Nanobody mutations against a Lactobacillaceae arabinogalactan endo-beta-1,4-galactanase

Target, arabinogalactan endo-beta-1,4-galactanase (possibly a single domain): MQTGFQYIGDQHKTVYYNAQGQMLYGQQHLNGHWYLFDTVTFLMKTGFQYIANQHKIVYYNNNGQMLYGFQKIKGKTYHFNTQIGARI

Starting nanobody, numbered sequentially like the target: QVQLQESGGGLVQAGGSLRLSCAASGSTSNINEMGWYRQAPGKQRELLASITSGGRAMYADSVKDRFTISRDNAKNTVYLQINSLKPEDTAVYYCNSTVLRNPFTEDVYWGQGTQVTVSS

This is the structural model for those sequences.
């Protein structure tokens, strides 16, 4: 039974299994960090993402973790709300 | 609903200093951050500094050695001390505020801005 973060190499994606072996999707708070998993493919998302039901743009680093505060991304400095990660 | 009023702008000689103020009024109890931006004619709005309600300050690299953000929680006011001013600092300076509606969402409020003009 798979648990935790798993790289599925033949699909080139990262997913997360809960303690019951189920793949998680949507917004997930894991190990002190917020992540986003696609609701159809279960793929961990990275980069800028629009969270429609919260009306905000957020950024997930290459480890899938939401970033906060002032962040330099491809040479430009962005301001993400320090508590909710919303790009200001 | 939060209203923001900037003040303290004006004309200053190169090398001089100004202290900008931004007073918040209205429903201010859930303000989580207040920040300063500027916009020169024909340019995009530029992030300068932000400060949380707990007093943690953040600065853009371009200004962190010349500008200081601070806050007076009793007055719901933030300040931007801008030192060693250069003609390229000429811009309208805007204050903003974020208010958390719930643990996941915010409203953002902007002031009308205050003009800073730096003569050579």
């Amino acid at each position: 039974m798979q648990t935790g973060f798993q790289y599925i190499g033949d699909q080139h994606k990262t997913v997360y299994y809960n303690a019951q072996g189920q793949m998680l999707y949507g917004q997930q708070h894991l190990n002190g960090h917020w992540y986003l998993f696609d609701t159809v493919t279960f793929l961990m998302k990275t980069g800028f993402q629009y969270i429609a039901n919260q009306h905000k743009i957020v950024y997930y680093n290459n480890n899938g973790q939401m970033l906060y505060g002032f962040q330099k991304i491809k040479g430009k400095t962005y301001h993400f709300n320090t508590q909710i990660g919303a790009r200001i | 609903q939060v209203q923001l009023q900037e003040s303290g702008g004006g004309l200053v000689q190169a090398g001089g200093s100004l202290r900008l103020s931004c007073a918040a009024s209205g429903s201010t109890s859930n303000i989580n951050e207040m920040g300063w931006y500027r916009q020169a004619p024909g340019k995009q709005r530029e992030l300068l500094a932000s400060i949380t309600s707990g007093g943690r300050a953040m600065y853009a690299d371009s200004v962190k050695d010349r500008f200081t953000i601070s806050r007076d929680n009793a007055k719901n006011t933030v300040y931007l001390q801008i030192n060693s001013l250069k003609p390229e600092d000429t811009a309208v300076y805007y204050c903003n505020s974020t208010v958390l509606r719930n643990p996941f969402t915010e409203d953002v409020y902007w002031g009308q801005g205050t003009q800073v003009t730096v003569s050579s």

All structures and effects here were computed, so every outcome is a prediction rather than an assay result.

Design 1. F104Y added a hydroxyl to a CDR3 ring that lay against target W34 and Q54, while the residue's backbone hydrogen-bonded to target K56. The mutation was expected to reduce affinity sharply. The variant could not be placed reliably on the target, so there were no contacts to explain why such a small addition mattered. The starting sequence remained the incumbent.

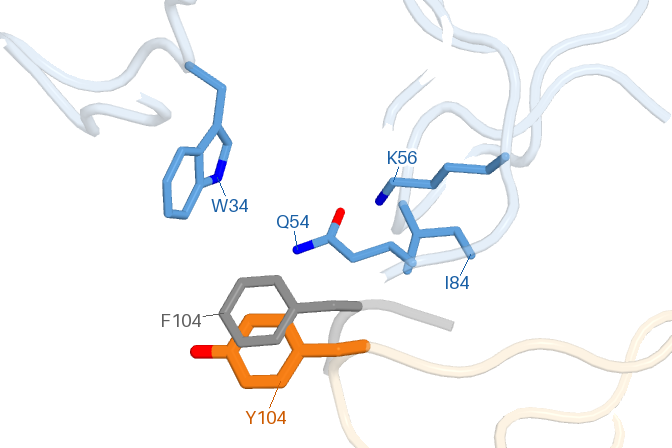
F104Y laid onto the earlier pose, with the old side chain in gray, the new one in orange and target W34, Q54, K56 and I84 in blue. These views use one predicted model apiece and draw its polar contacts as dashes; the description keeps to bonds found in a majority of the models.

Design 2. T52R replaced a CDR2 threonine that rested against target T82. A large reduction in affinity was expected, and no dependable binding mode emerged. A long, charged arginine may be a poor substitute for a compact side chain sitting so close to this target loop.

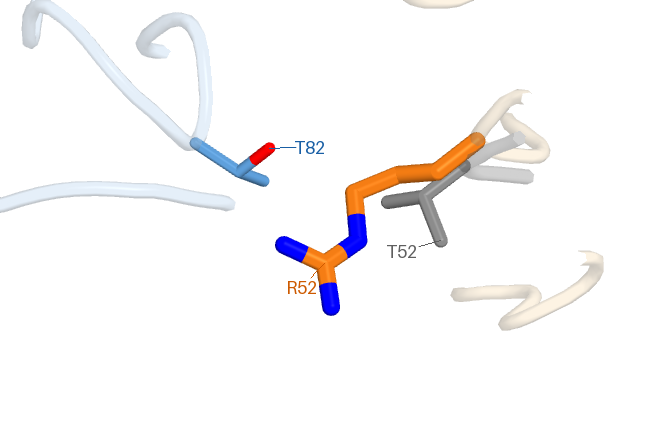
T52R beside target T82.

Design 3. E33R/T98Y changed both CDR1 and CDR3. Binder E33 had hydrogen-bonded to target H79 and T82, including the T82 backbone, while binder T98 had bonded to target N81 and touched I88. The pair was expected to cut affinity severely, and the complex became uncertain. Arginine cannot accept hydrogen bonds as glutamate does, and tyrosine needs much more room than threonine, so either could have been responsible.

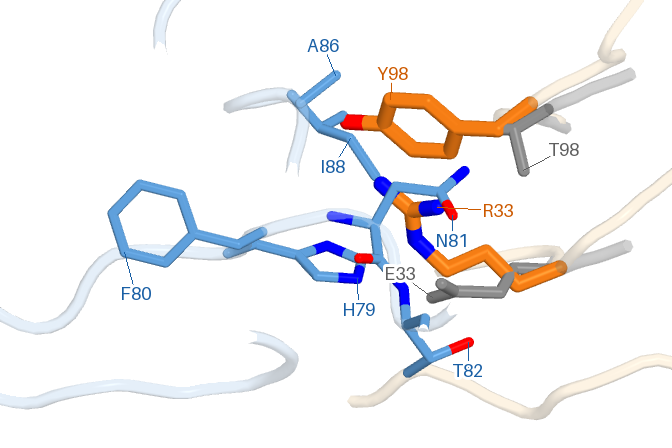
E33R/T98Y laid onto the earlier pose, with target H79, F80, N81, T82, A86 and I88.

Design 4. L100P altered a CDR3 leucine in contact with target Q83 and I84. Expected affinity fell steeply, with no trustworthy pose to inspect. Proline has less reach than leucine and restricts the backbone, so it may have lost the contact or distorted the loop.

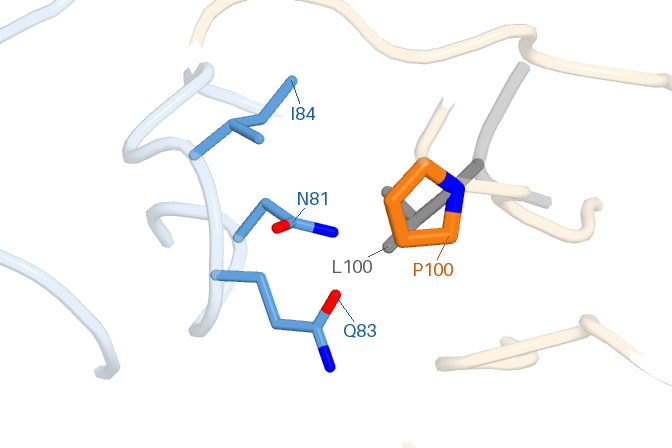
L100P near target N81, Q83 and I84.

Design 5. S50G removed a small CDR2 side chain that sat against target F70. This was expected to enhance affinity, and the design became the incumbent. G50 only grazed target F70 and H79, but binder L47 gained contact with target T77 and Y78, and binder E33 with N81. Binder Y37 lost its hydrogen bond to H79, and L100 its contact with Q83. Removing the serine plausibly let the framework settle closer to the target's strands.

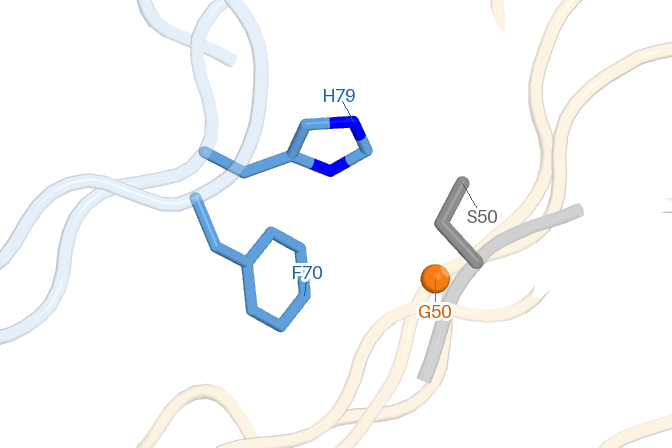
S50G facing target F70 and H79.

Design 6. L100V, made on the S50G background, shortened the leucine that still touched target I84. It was expected to reduce affinity greatly, and the binder had no well-defined placement. Valine keeps the hydrophobic character but is shorter and branches nearer the backbone. Together with the proline result, this suggested that leucine's reach or shape mattered.

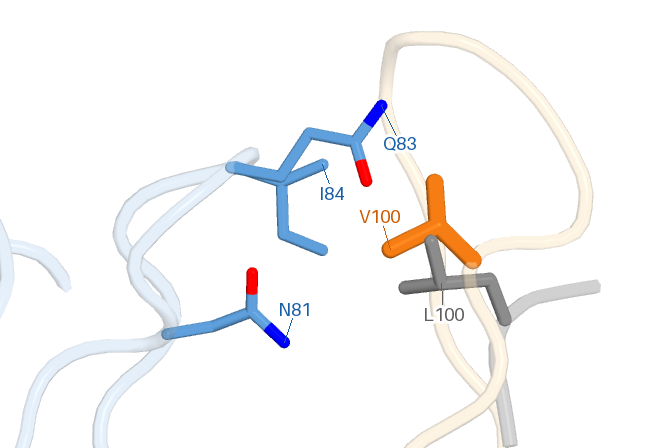
L100V near target N81, Q83 and I84.

Design 7. F104H swapped the CDR3 ring that, in the incumbent, touched target Q54 and made a backbone hydrogen bond to K56. Affinity was expected to stay about the same, so F104 was kept. Histidine preserved both interactions. A smaller, more polar ring could apparently cover Q54 too, and the backbone bond needed no particular side chain.

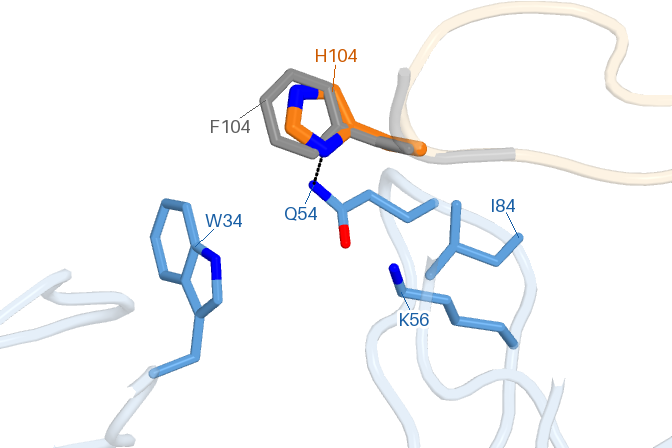
F104H among target W34, Q54, K56 and I84.

Design 8. Y59F took the hydroxyl off a CDR2 tyrosine that only brushed target F70. No appreciable change in affinity was expected, and the mutation was not carried forward. Phenylalanine made the same marginal contact, suggesting that the hydroxyl contributed little at this edge of the interface.

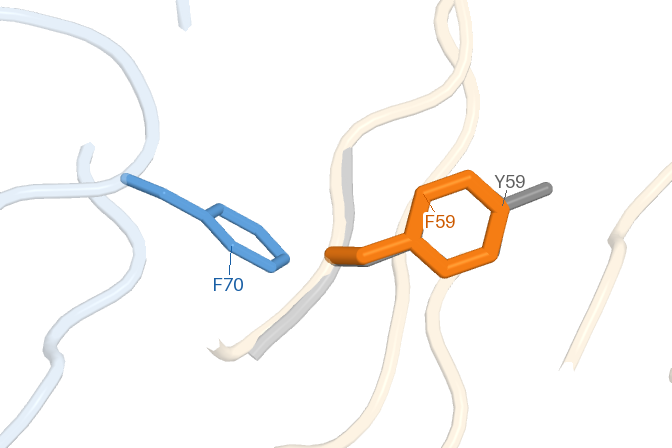
Y59F near target F70.

Design 9. N32L replaced a CDR1 asparagine that hydrogen-bonded to target N81. The expected result was a major loss of affinity, with no credible arrangement of the complex. Leucine is close to asparagine in size but its side chain cannot hydrogen-bond, so the likely problem was a nonpolar group facing the target's amide.

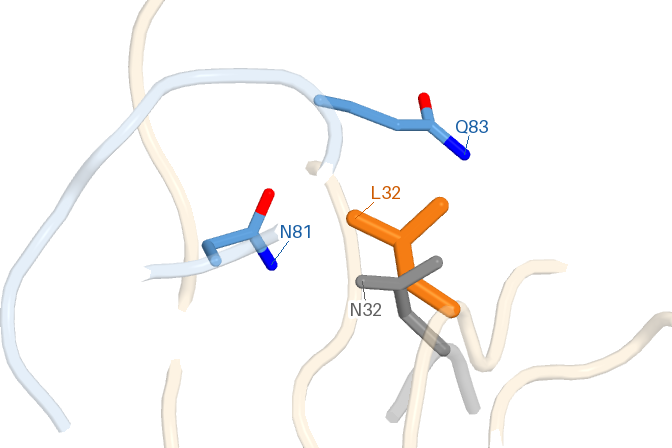
N32L beside target N81 and Q83.

Design 10. N32Q/T52N lengthened the CDR1 amide that bonded to target N81 and put another amide in place of the CDR2 threonine touching T82. Together they were expected to reduce affinity drastically. The binder's position was unresolved, and the two effects could not be separated. Both replacements were polar, which hinted that this loop needed a particular geometry as well as polarity.

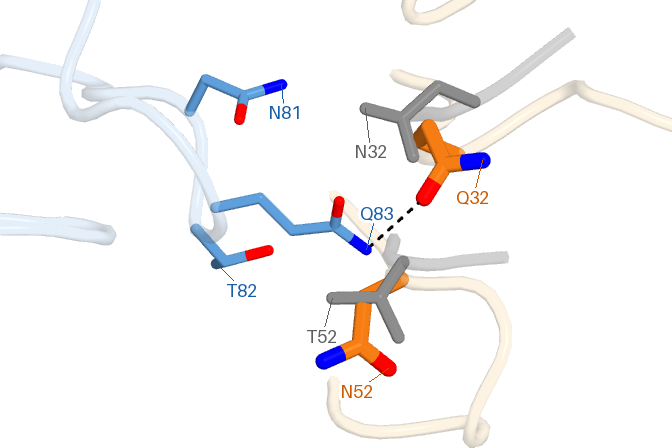
N32Q/T52N with target N81, T82 and Q83.

Design 11. T98F put an aromatic ring in place of the CDR3 threonine, which in the incumbent touched target I88. Affinity was expected to drop heavily, and no reliable complex formed in the prediction. A nearby isoleucine might seem to invite a hydrophobic ring, but target H79 and N81 were also close. Phenylalanine may have been too bulky, with no polar group to offer them.

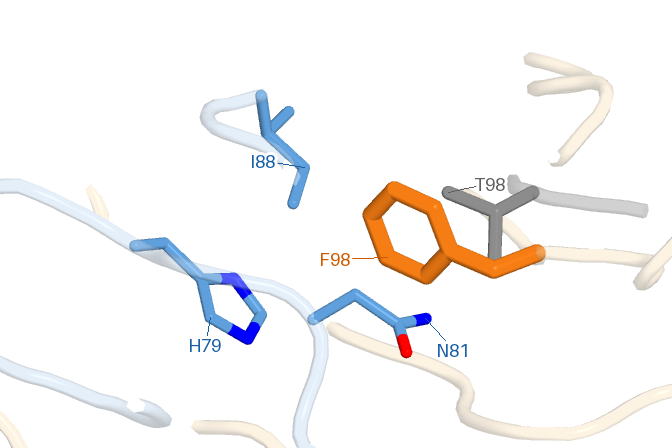
T98F near target H79, N81 and I88.

Design 12. T105M/E106I changed adjacent CDR3 residues. T105 had touched target Q54, while E106 had hydrogen-bonded to target N81 and lain against N81, I84 and A86. The pair was expected to enhance affinity and joined S50G in the incumbent. M105 reached target H55 as well as Q54, and I106 covered the same residues as the glutamate without its hydrogen bond. Binder Y37 and T98 regained bonds to H79 and N81 respectively, L100 shifted from I84 to Q83, and L47 and M58 lost contact with Y78 and G69 respectively. Methionine's reach may have helped, as may removing a charge beside nonpolar I84 and A86, but neither mutation was tested alone.

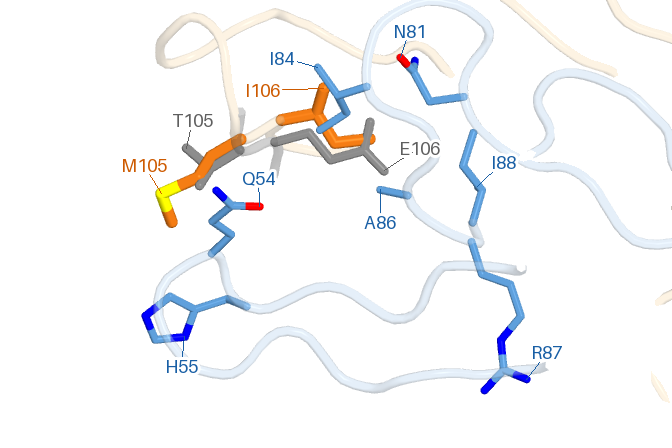
T105M/E106I with target Q54, H55, N81, I84, A86, R87 and I88.

Design 13. N32D/T52Y altered the CDR1 asparagine, now bonded to both target N81 and Q83, and the CDR2 threonine against T82. This combination was expected to reduce affinity and was dropped. D32 held N81 but lost Q83, perhaps because aspartate lacks the amide's hydrogen-bond donor. Y52 hardly met T82, and binder M58 lost that residue too, although binder E33 gained a bond to N81. A looser fit around T82 and Q83 could have come from either mutation or both.

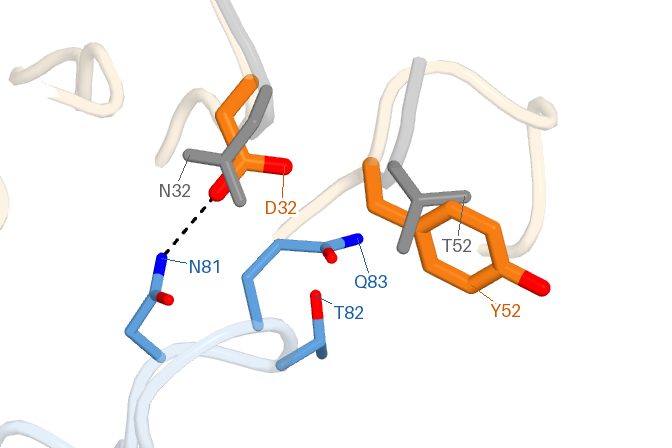
N32D/T52Y with target N81, T82 and Q83.

Design 14. G50F/F104Y put a ring at the CDR2 glycine that skimmed target F70, and revisited the CDR3 phenylalanine contacting W34, Q54 and K56. Lower affinity was expected. F50 pressed against target F70, H79 and T82, and binder V108 gained I88. However, binder M58 lost T82, T98 lost I88, and the salt bridge from binder D61 to target K72 disappeared. Y104 kept the phenylalanine's interactions, so tyrosine could fit here despite design 1. The new ring at 50 may have wedged the surfaces apart, though its effect was not isolated.

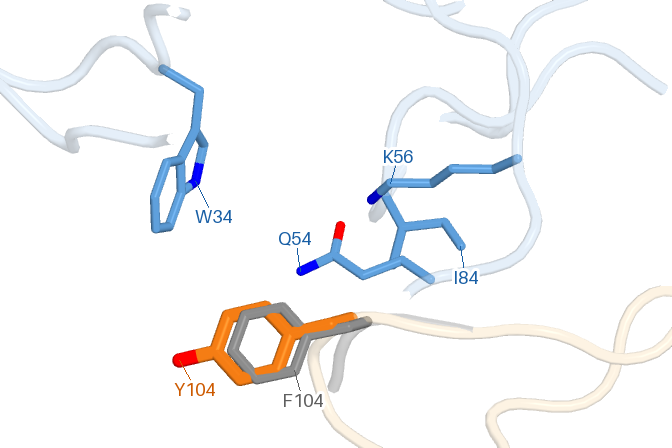
The F104Y mutation with target W34, Q54, K56 and I84.

Design 15. T98H/M105H introduced two histidines into CDR3, where T98 had bonded to target N81 and touched I88, and M105 had spanned Q54 and H55. Affinity was expected to decline. H98 kept the threonine's interactions and added target H79, so a polar ring could be accommodated. H105 bonded to the Q54 backbone but no longer reached H55. Binder F104 also lost its backbone bond to K56, and E33 its contact with N81. The new interactions apparently did not repay those losses, whichever histidine caused them.

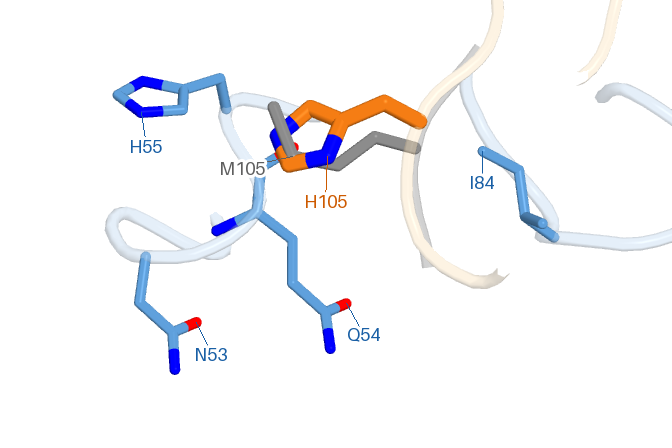
The M105H mutation with target N53, Q54, H55 and I84.

Design 16. T28I/S53Y changed a CDR1 and a CDR2 residue, neither of which had consistent contact with the target. Expected affinity was essentially unchanged, and the incumbent stayed. The larger side chains found no lasting partners either, presumably because both positions lay outside the binding surface.

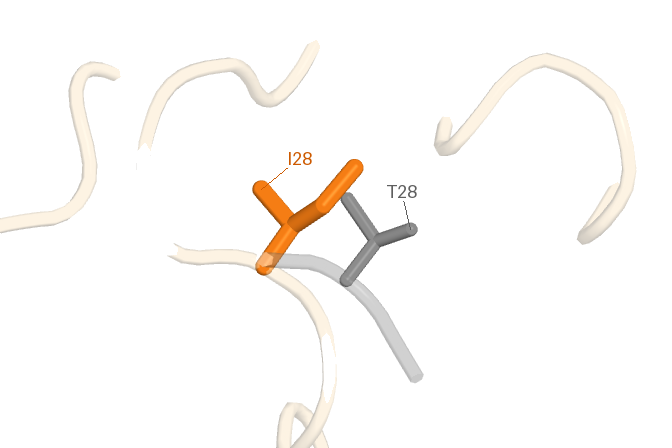
The T28I mutation, with no target residue close enough to draw.

Design 17. M58E/M105T charged a CDR2 position that touched target F70 and T82, and restored the original threonine where CDR3 met Q54 and H55. These mutations were expected to reduce affinity. E58 stayed against F70 and bonded to its backbone but lost T82, T105 touched only Q54, and binder E33 lost contact with N81. Each methionine had spanned neighboring target residues, and giving up that coverage probably outweighed the new bond, though the cost could not be assigned to one site.

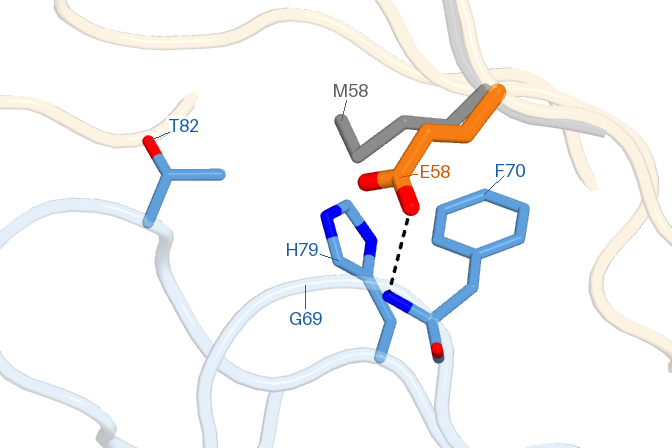
The M58E mutation with target G69, F70, H79 and T82.

Design 18. I106G removed the CDR3 side chain lying against target N81, I84 and A86. An enhancement in affinity was expected, making this the new incumbent. G106 had only a glancing contact with I84, but binder L100 regained I84, L47 regained Y78, and Y37 met I88. The Y37 bond to H79, the T98 bond to N81 and the D61 salt bridge to K72 were lost. Extra room or loop flexibility may have allowed a better overall fit, so the isoleucine's contacts were apparently dispensable.

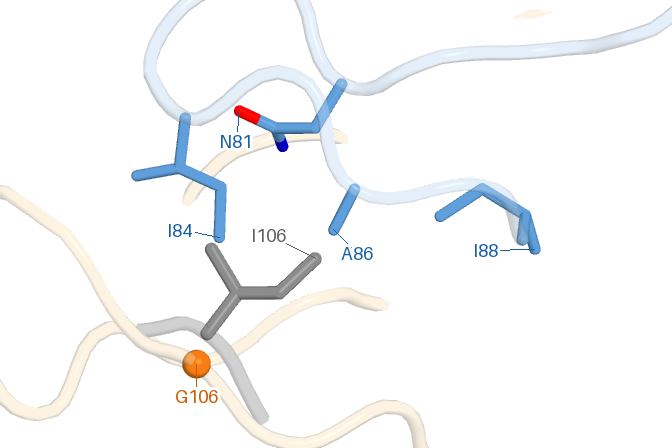
I106G near target N81, I84, A86 and I88.

Design 19. E33Y replaced the CDR1 glutamate that hydrogen-bonded to target H79 and to the side chain and backbone of T82, and also touched N81. It was expected to reduce affinity markedly, leaving no convincing pose, and the incumbent was retained. A bulky ring with one hydroxyl probably could not reproduce the carboxylate's bonding. The result fit design 3, this time with position 33 changed alone.

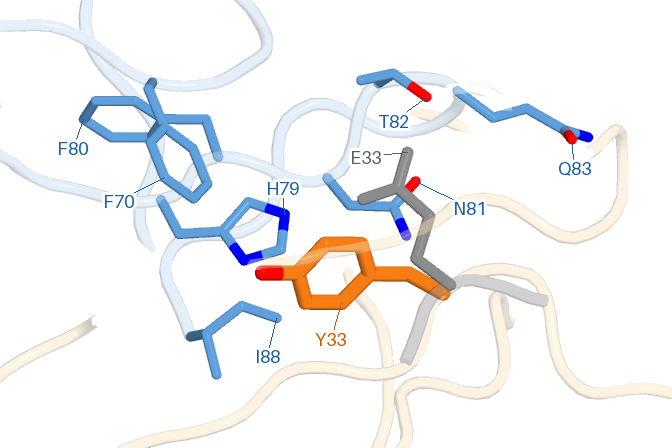
E33Y laid onto the earlier pose, with target F70, H79, F80, N81, T82, Q83 and I88.

The best design overall was design 18, carrying S50G/T105M/E106G relative to the start. It was expected to enhance affinity greatly over the starting nanobody, although its predicted interface was only moderately confident.

Final sequence: QVQLQESGGGLVQAGGSLRLSCAASGSTSNINEMGWYRQAPGKQRELLAGITSGGRAMYADSVKDRFTISRDNAKNTVYLQINSLKPEDTAVYYCNSTVLRNPFMGDVYWGQGTQVTVSS

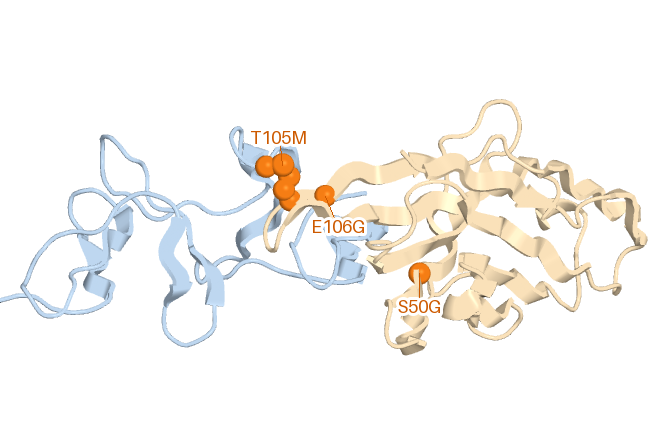
The whole final complex, with the target in pale blue, the binder in pale orange and the side chains that differ from the start as orange spheres.

For this target, the predictions favored precise polar partners for H79 and the N81 to Q83 loop: a carboxylate at binder position 33, a short amide at 32 and a compact threonine at 52. Around that center they favored mostly nonpolar coverage, with binder L47 against target F70 and T77 to H79, M58 across F70 and T82, L100 on I84, and Y37, V108 and W110 around I88. Binder F104 met target W34 and Q54 and bonded through its backbone to K56, with histidine a tolerated alternative. Methionine at 105 extended that contact to H55, though it was only ever changed alongside other positions.

The predictions also favored leaving room, since glycine at 50 and at 106 each helped as a single mutation despite giving up direct contacts. They argued against a hydrophobic residue at 32, bulky replacements at 33 or 52, phenylalanine at 98, and valine or proline at 100, while tyrosine at 104 was a risk with no sign of benefit. The changes tried at 28, 53 and 59 offered nothing, and an added hydrogen bond or contact was a poor guide when neighboring residues lost theirs.